Designing a minibinder against a Salisediminibacterium gamma-glutamylcyclotransferase family protein

The surface covered by the binder was made mostly of loops, with a few helical residues, and mixed polar side chains and exposed backbone with leucines and aromatic rings. It belonged to a gamma-glutamylcyclotransferase family protein from Salisediminibacterium, possibly to just one domain of it. All structures and binding changes here were computed by a model, and none was measured at the bench.

Target sequence: MMNELYVFVYGTLMEGESNHHLLAHAKKTEKRAATNGFLVDTGNGYPALVETGETATYGEVYQIEESDLPSLDQLEGYSGPGNLTNLYERKVQLVKGESGREYAAIVYVFQTDRGMVPIPGNDWRKRQ

Starting binder: MERLKLAIEMLMEKVLELMVELAKQKNYGAKEFEKKLIEMMKELIELYDDLVEGKKSEEEVEEDYEDMKEKVHHFQREFLLWKAKQNQ

Co-folded model of the target and the binder:
Amino acid sequence: MMNELYVFVYGTLMEGESNHHLLAHAKKTEKRAATNGFLVDTGNGYPALVETGETATYGEVYQIEESDLPSLDQLEGYSGPGNLTNLYERKVQLVKGESGREYAAIVYVFQTDRGMVPIPGNDWRKRQ
Amino acid sequence: MERLKLAIEMLMEKVLELMVELAKQKNYGAKEFEKKLIEMMKELIELYDDLVEGKKSEEEVEEDYEDMKEKVHHFQREFLLWKAKQNQ
């Protein structure tokens, strides 16, 4: 089976986090990767990547299939491009793994910081 | 006005969809989620009425809508996690 989809995750979907079960059968291709944007704390127990800026946010990359997208979209509150009820927007963005590999990966983002508190270091795993 | 009215209607639809999904659950903890969904629907109905009856400005309603959107999505994330734990 040819797999052409990758997702970059930076919060509760990462290994060891509360929603990782949605990716339990997916192949992790990067245990550490970075993409443009900065990380904010939503105050609800999950972070958001703000897609603007020149800083790097850190996370993991997984190889997924299109059949995985509905459950990820549901978690992230994405109901299609421009839907007025969307919490996150879904886009494809360049991600660089620590292996040196580059990905055109799916990322769930906020378009603005919404006045939320930045997470120092742009790394959810180091939020403590 | 028309975009905001539609946005509120769509968020009500999401709450209704969550109510239907909750009705499929037969576990004891479902009553807490049911109470939260009923309250959110009541708040959305009031927000809709505030907009169409002109009791609040569009700017005030938009702020309240964004707050409700965040509340509904926070609920959904909690509900999905709870459901996943019950099915294991």
């Amino acid at each position: 089976m040819m797999n052409e989809l990758y997702v970059f995750v930076y919060g509760t979907l990462m290994e060891g986090e509360s929603n990782h079960h949605l990716l339990a059968h997916a192949k992790k291709t990067e245990k550490r990767a970075a993409t443009n944007g900065f990380l904010v704390d939503t105050g609800n127990g999950y972070p958001a990547l703000v897609e603007t800026g020149e800083t790097a946010t850190y996370g993991e990359v997984y190889q997924i299939e299109e059949s995985d997208l509905p459950s990820l979209d549901q978690l992230e509150g994405y109901s299609g491009p421009g839907n007025l009820t969307n919490l996150y927007e879904r886009k494809v963005q360049l991600v660089k793994g620590e292996s040196g590999r580059e990905y055109a990966a799916i990322v769930y983002v906020f378009q603005t910081d919404r006045g939320m508190v930045p997470i120092p270091g742009n790394d959810w795993r180091k939020r403590q | 006005m028309e975009r905001l009215k539609l946005a509120i209607e769509m968020l009500m639809e999401k709450v209704l969809e969550l109510m239907v999904e909750l009705a499929k659950q037969k576990n004891y903890g479902a009553k807490e989620f049911e109470k939260k969904l009923i309250e959110m629907m009541k708040e959305l109905i009031e927000l809709y009425d505030d907009l169409v009856e002109g009791k609040k400005s569009e700017e005030e309603v938009e702020e309240d809508y964004e707050d409700m959107k965040e509340k509904v999505h926070h609920f959904q994330r909690e509900f999905l996690l709870w459901k996943a734990k019950q099915n294991q």

The 88-residue binder met the target with its first and third helices. Helix 1 lay against the target loop carrying Ser79, Leu84 and Thr85, while helix 3 ran from that loop past the target's Leu75 and Glu76 to His21. Each candidate below added a few swaps to the running best, initially the starting binder, and was compared with it.

The candidate R3K/R77E was less likely to bind, by the model, which found no reliable placement for it. The binder's Arg77 had hydrogen-bonded to the target's Thr12 and Leu75 backbone, packed against Tyr46 and Leu75, and formed a salt bridge with Glu76. Glutamate would put negative charge beside that acid, a likelier problem than the mild swap at binder Arg3, which only grazed target Leu84.

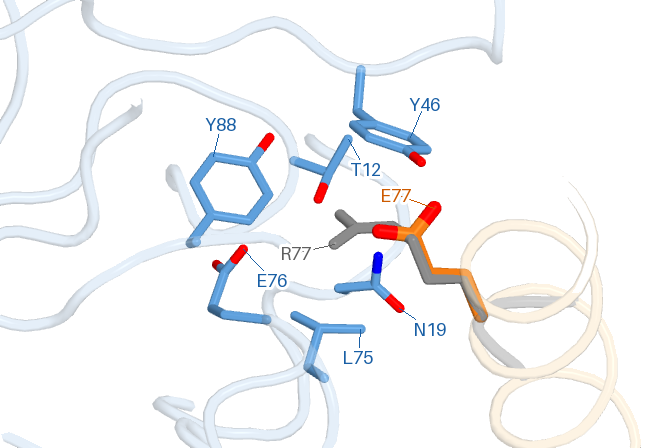
R77E laid onto the earlier pose near target Thr12, Tyr46, Leu75 and Glu76, with the old side chain gray, the new one orange and target residues blue. Each close-up shows one of several predicted models, with close polar atoms joined by dashes; only those that persist from model to model count as bonds in the text.

R3S/H73E/Q76L also lowered the modelled likelihood of binding and left the pose uncertain. Binder His73 had rested on target Gly77 and Leu87 and hydrogen-bonded to the Thr85 backbone, while binder Gln76 bonded to the backbone of target Gln74. Glutamate lacks the ring, and leucine's side chain cannot hydrogen-bond, so either might have mattered.

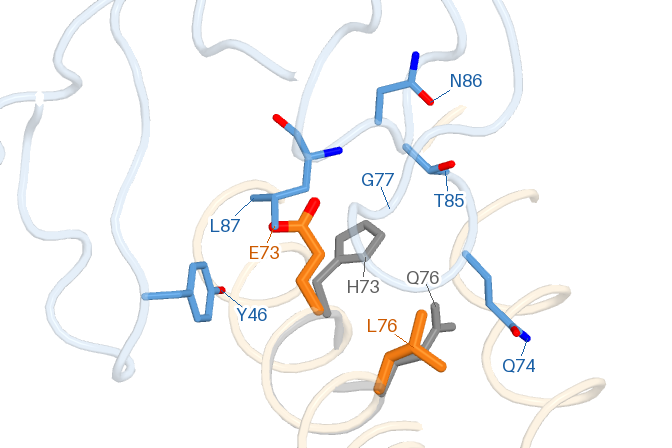
H73E and Q76L laid onto the earlier pose near target Gln74, Gly77, Thr85 and Leu87.

With R77F/A84V, binding was again less likely by the model, and no trustworthy complex emerged. Phenylalanine offers packing surface but none of arginine's charge or hydrogen bonds. Valine also added bulk where binder Ala84 had touched target His21.

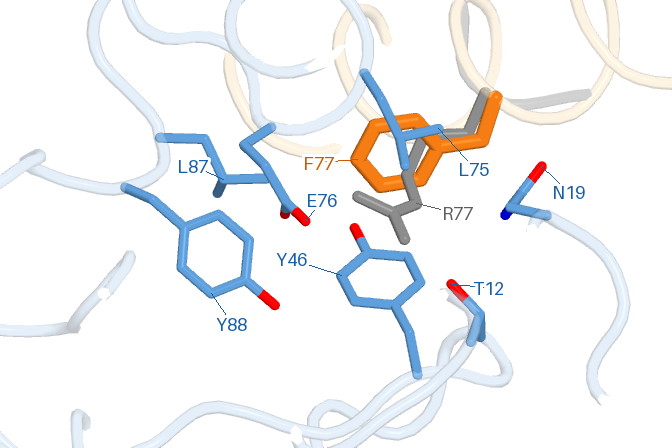
R77F laid onto the earlier pose near target Thr12, Tyr46, Leu75 and Glu76.

Y28P/E70M was predicted to bind far more tightly and became the running best. Binder Glu70 had only brushed target Met116, whereas Met70 packed against both Leu87 and Met116. A flexible nonpolar chain suits those greasy neighbours, and plausibly outweighed a new approach of like charges between binder Lys69 and target Arg114. Position 28, in the binder's helix 2, made no lasting contact before or after, though an indirect contribution remained possible.

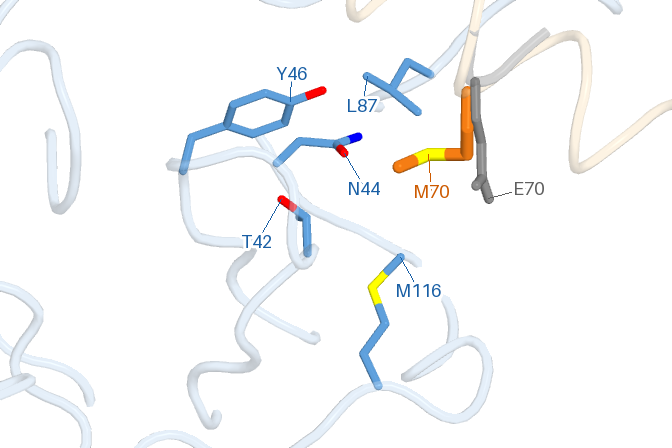
E70M beside target Leu87 and Met116.

For L80I/A84I, the prediction was much weaker binding. Binder Ile80 kept the contact with target Gln74 and added Leu75, and binder Ile84 still touched His21, so the contacts did not explain the drop. Isoleucine branches close to the backbone and may have fitted these helical sites less comfortably.

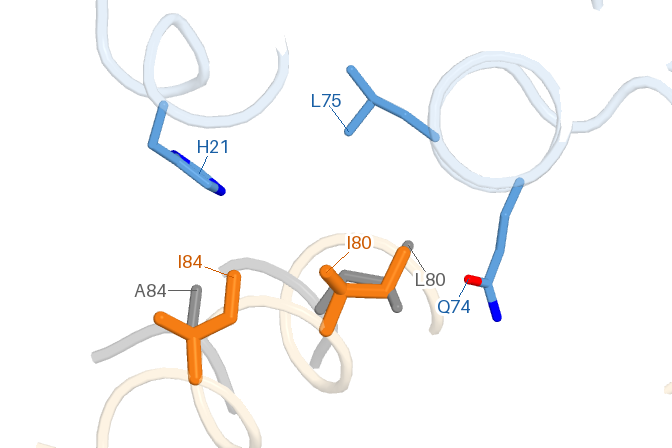
L80I and A84I beside target His21, Gln74 and Leu75.

L11E/K69H/A84P was far less likely to bind, by the model, and had no dependable pose. Binder Leu11 had packed on target Thr85, and binder Lys69 had lain along Thr85 and Asn86, bonding to the latter's backbone. The swaps put charge at a packing site, shortened the lysine's reach and placed helix-breaking proline in helix 3. Any of these could have hurt.

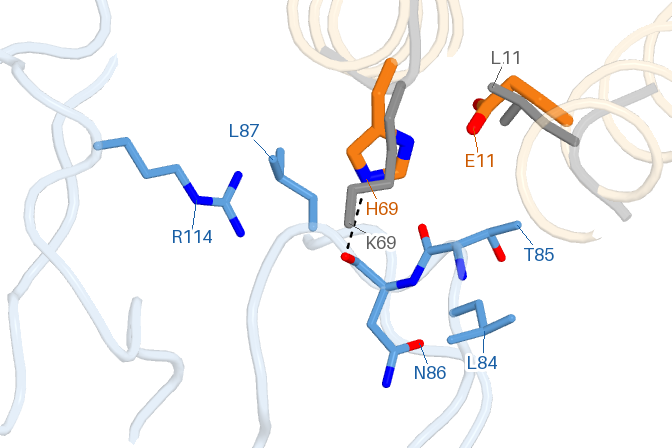
K69H and L11E near target Leu84, Thr85 and Asn86.

V20K/E66F/F75Q was predicted to bind more tightly, and all three swaps were carried forward. Binder Glu66 had formed a salt bridge with target Arg114; Phe66 instead packed against Leu87, Arg114 and Met116. The unfavourable approach of binder Lys69 to Arg114 also disappeared. An aromatic ring can lie against arginine while covering nonpolar neighbours, which may explain the gain, although the swaps at binder positions 20 and 75, neither in steady contact, were not tested separately.

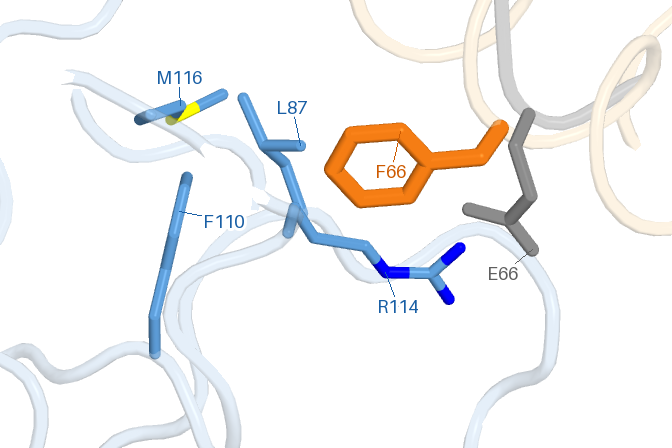
E66F beside target Leu87, Arg114 and Met116.

The modelled chance of binding fell sharply with K69S/L81K, which could not be placed with confidence. Serine is probably too short to reproduce binder Lys69's bond to the target's Asn86 backbone. The other swap introduced charge where binder Leu81 had lightly touched target Ser18 and Asn19.

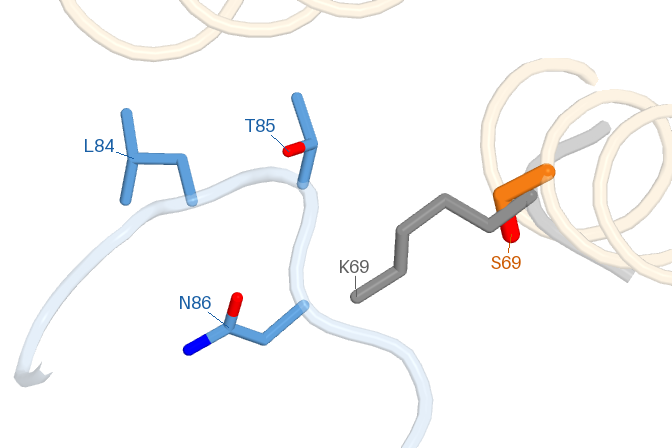
K69S near target Thr85 and Asn86.

K14G/H74I was much less likely to bind as well, with the model unsure of its position. Glycine removed the side chain through which binder Lys14 had bonded to target Ser79 and packed on Thr85, and it tends to loosen helices. Isoleucine replaced binder His74's polar ring against target Asn44.

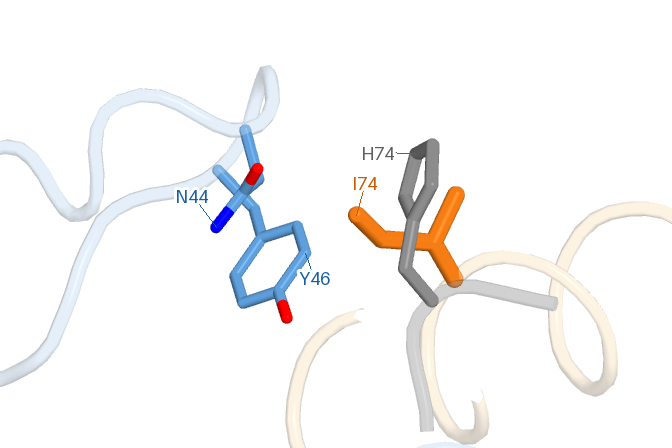
H74I near target Asn44 and Tyr46.

Y65N/L80F gave far weaker predicted binding. Binder Tyr65 had hydrogen-bonded to the target's Leu84 backbone, but the shorter asparagine made no steady contact. Binder Leu80, by then touching both target Gln74 and Leu75, became a phenylalanine that kept only Gln74. Both losses may have contributed.

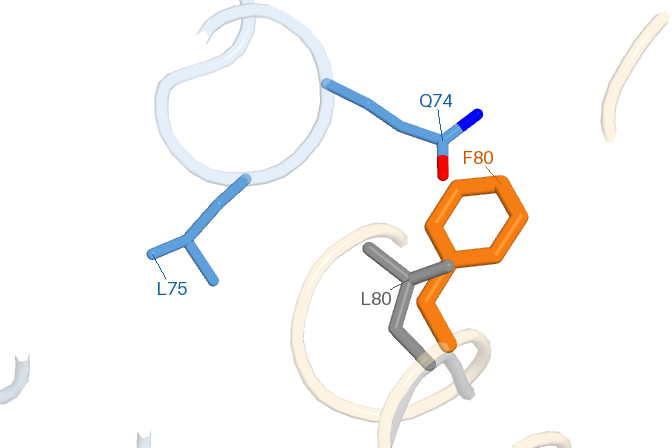
L80F beside target Gln74 and Leu75.

S57T/Q76N was predicted to bind more tightly and took over as the running best. Binder Asn76 kept glutamine's hydrogen bond to the target's Gln74 backbone, and position 57, in a binder loop, had no steady contact either way. The contacts left the gain unexplained, though a shorter amide might hold the same bond with less loss of flexibility.

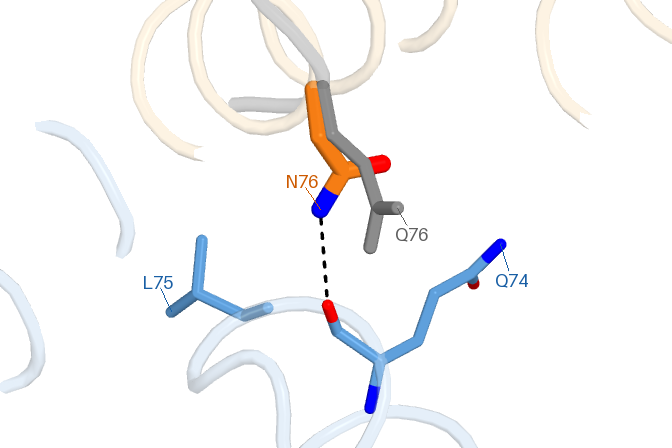
Q76N beside target Gln74 and Leu75.

Predicted binding weakened with K14M/F66Y/A84M. Binder Met14 lost the hydrogen bond to target Ser79 and scarcely reached Thr85. Binder Tyr66 still packed on target Arg114 and Met116, and binder Met84 on His21, leaving the loss of lysine's amino group as the most visible suspect.

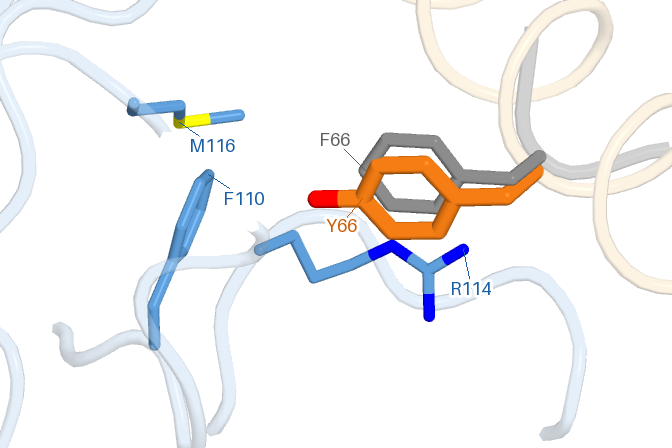
F66Y beside target Arg114 and Met116.

Y65S/R77M was expected to bind far more weakly. Binder Met77 preserved packing on target Tyr46 and Leu75 but lost arginine's hydrogen bonds and salt bridge, and binder Ser65 lost the bond to the Leu84 backbone. Binder His73 also let go of the target's Thr85 backbone. New bonds from binder Lys14 to target Gly77 and Thr85 apparently did not compensate.

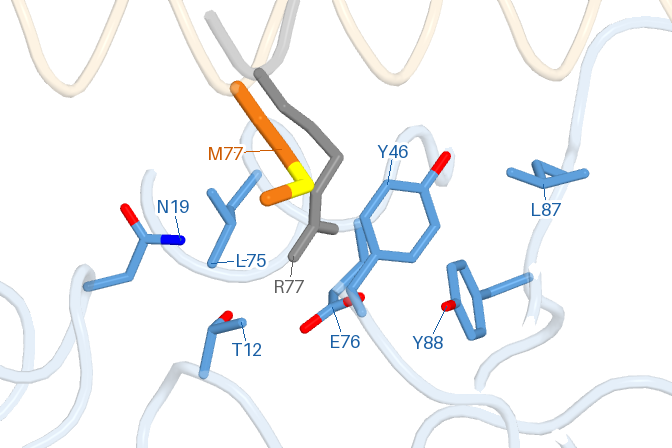
R77M near target Thr12, Tyr46, Leu75 and Glu76.

With R3M/H74Q, predicted affinity dropped steeply. Binder Met3 packed on target Leu84 as Arg3 now did, but binder Gln74 only skimmed Asn44 and Tyr46, and binder Leu11 lost contact with Thr85. Histidine's compact ring may fit against Asn44 better than a flexible amide, though these modest changes hardly accounted for so large a fall.

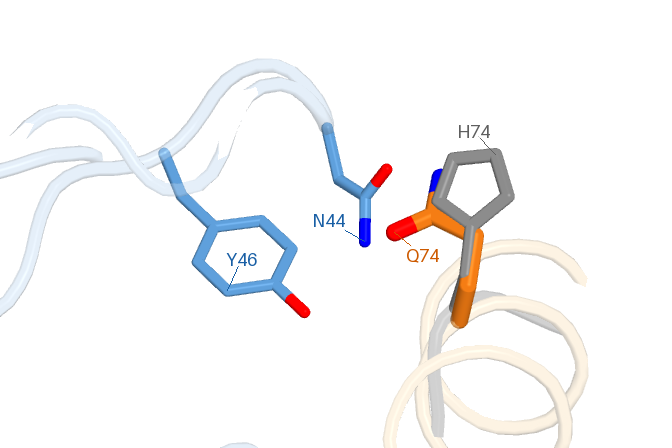
H74Q near target Asn44 and Tyr46.

H74Y/R77I was also predicted to bind much more weakly. Binder Tyr74 made only glancing contact with target Asn44, suggesting that a ring alone was insufficient. Binder Ile77 retained just the packing on Leu75. Binder Phe66 gained contacts with target Leu87 and Phe110, but binder His73 again lost its backbone bond.

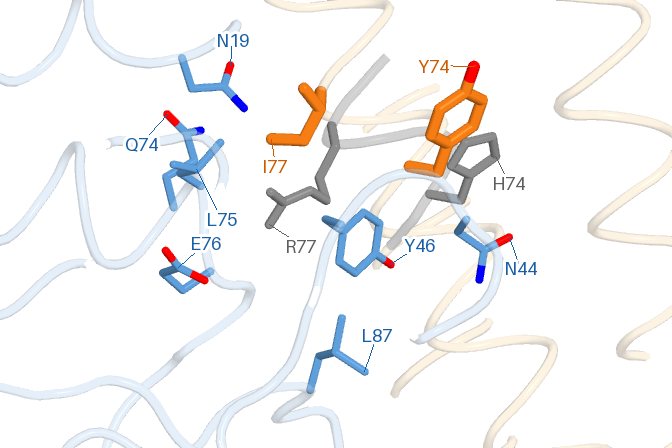
R77I and H74Y near target Asn44, Tyr46, Leu75 and Glu76.

The model rated K14H/R77M far less likely to bind and settled on no credible pose. Two long, positive binder side chains went at once: Lys14, which had reached target Ser79, and Arg77, which had paired with Glu76. Shorter histidine and uncharged methionine probably could not stand in for them.

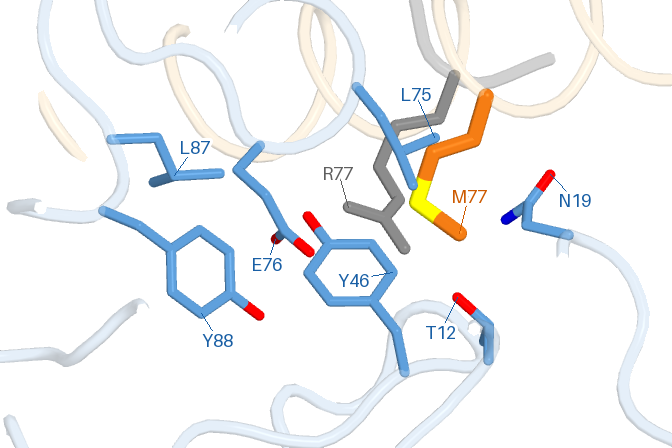
R77M near target Thr12, Tyr46, Leu75 and Glu76.

M70N/A84L led to much weaker predicted binding. Binder Asn70 gained hydrogen bonds to the target's Thr42 backbone and Asn44 and touched Met116, but gave up Leu87. Binder Leu84 left target His21 and barely reached Leu22, while binder His73 shifted toward Tyr46 and Glu76, losing its Thr85 bond. New hydrogen bonds need not repay lost packing, since polar groups must first shed water.

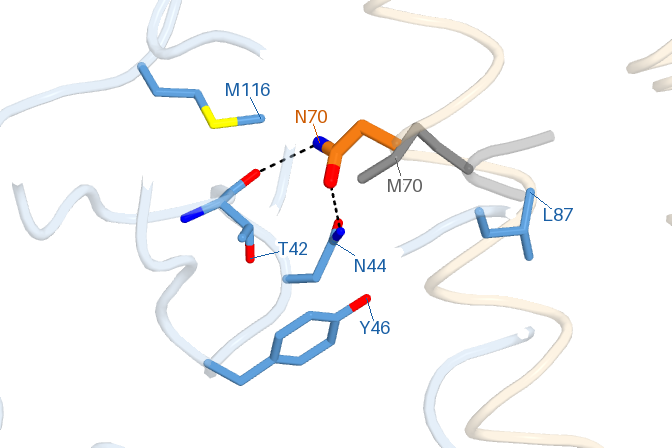
M70N beside target Thr42, Asn44, Leu87 and Met116.

A7L/A84L made binding far less likely, by the model, with no convincing arrangement of the two chains. Binder Ala7 had sat against target Leu84, and binder Ala84 against His21. Leucine may have crowded one or both of these close approaches.

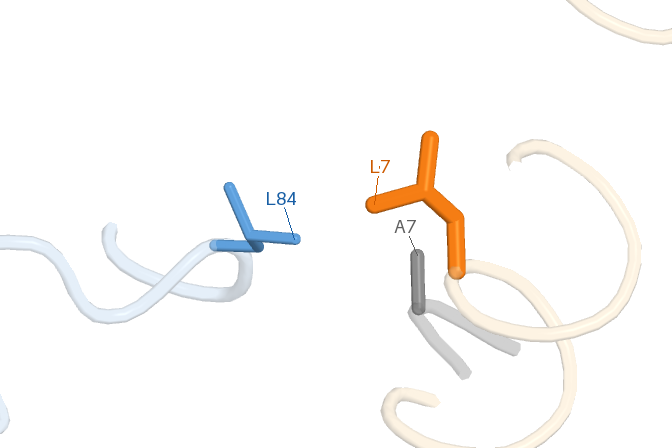
A7L near target Leu84.

L81S/A84S was predicted to bind more weakly. Binder Leu81 had come to pack on target Ser18, and serine made no lasting contact there. Binder Ser84 still touched His21, so lost packing at position 81 was a reasonable suspect, though the added hydroxyl at 84 might also have been unwelcome.

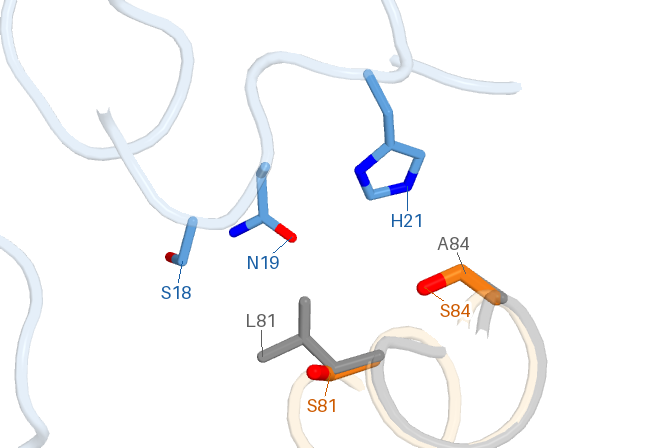
L81S and A84S near target Ser18, Asn19 and His21.

The best design overall combined Y28P/E70M, V20K/E66F/F75Q and S57T/Q76N. It had a confidently modelled interface and was predicted to bind far more tightly than the start.

Final binder: MERLKLAIEMLMEKVLELMKELAKQKNPGAKEFEKKLIEMMKELIELYDDLVEGKKTEEEVEEDYFDMKMKVHHQNREFLLWKAKQNQ

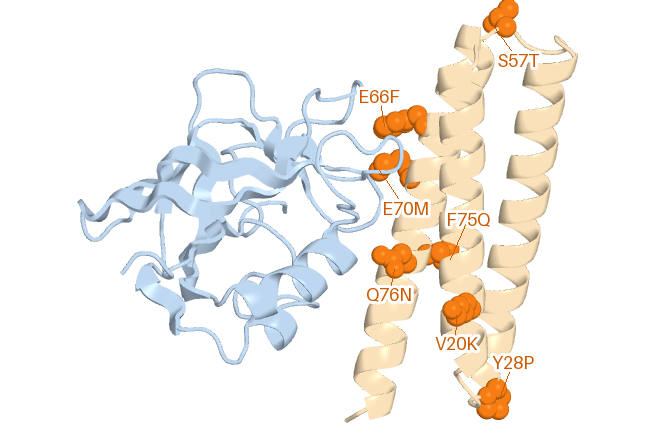
The whole final complex, with the target pale blue, the binder pale orange and side chains that differ from the start as orange spheres.

Because swaps always came in groups, the preferences of single positions remain inferences. The predictions favor a binder that covers the target's Leu87, Arg114 and Met116 with phenylalanine at 66 and methionine at 70, while keeping its polar anchors. These are Arg77 facing target Thr12 and Glu76, Lys14 reaching Ser79, and Tyr65, Lys69, His73 and Asn76 bonding to the target's backbone. They also favor histidine at binder position 74 against target Asn44, leucines at 11, 80 and 81 for packing, and small alanines at 7 and 84. They argue against removing or reversing the charge at 77, shortening the anchors at 14, 65 and 69, making 70 polar, or adding bulk where the alanines meet target Leu84 and His21.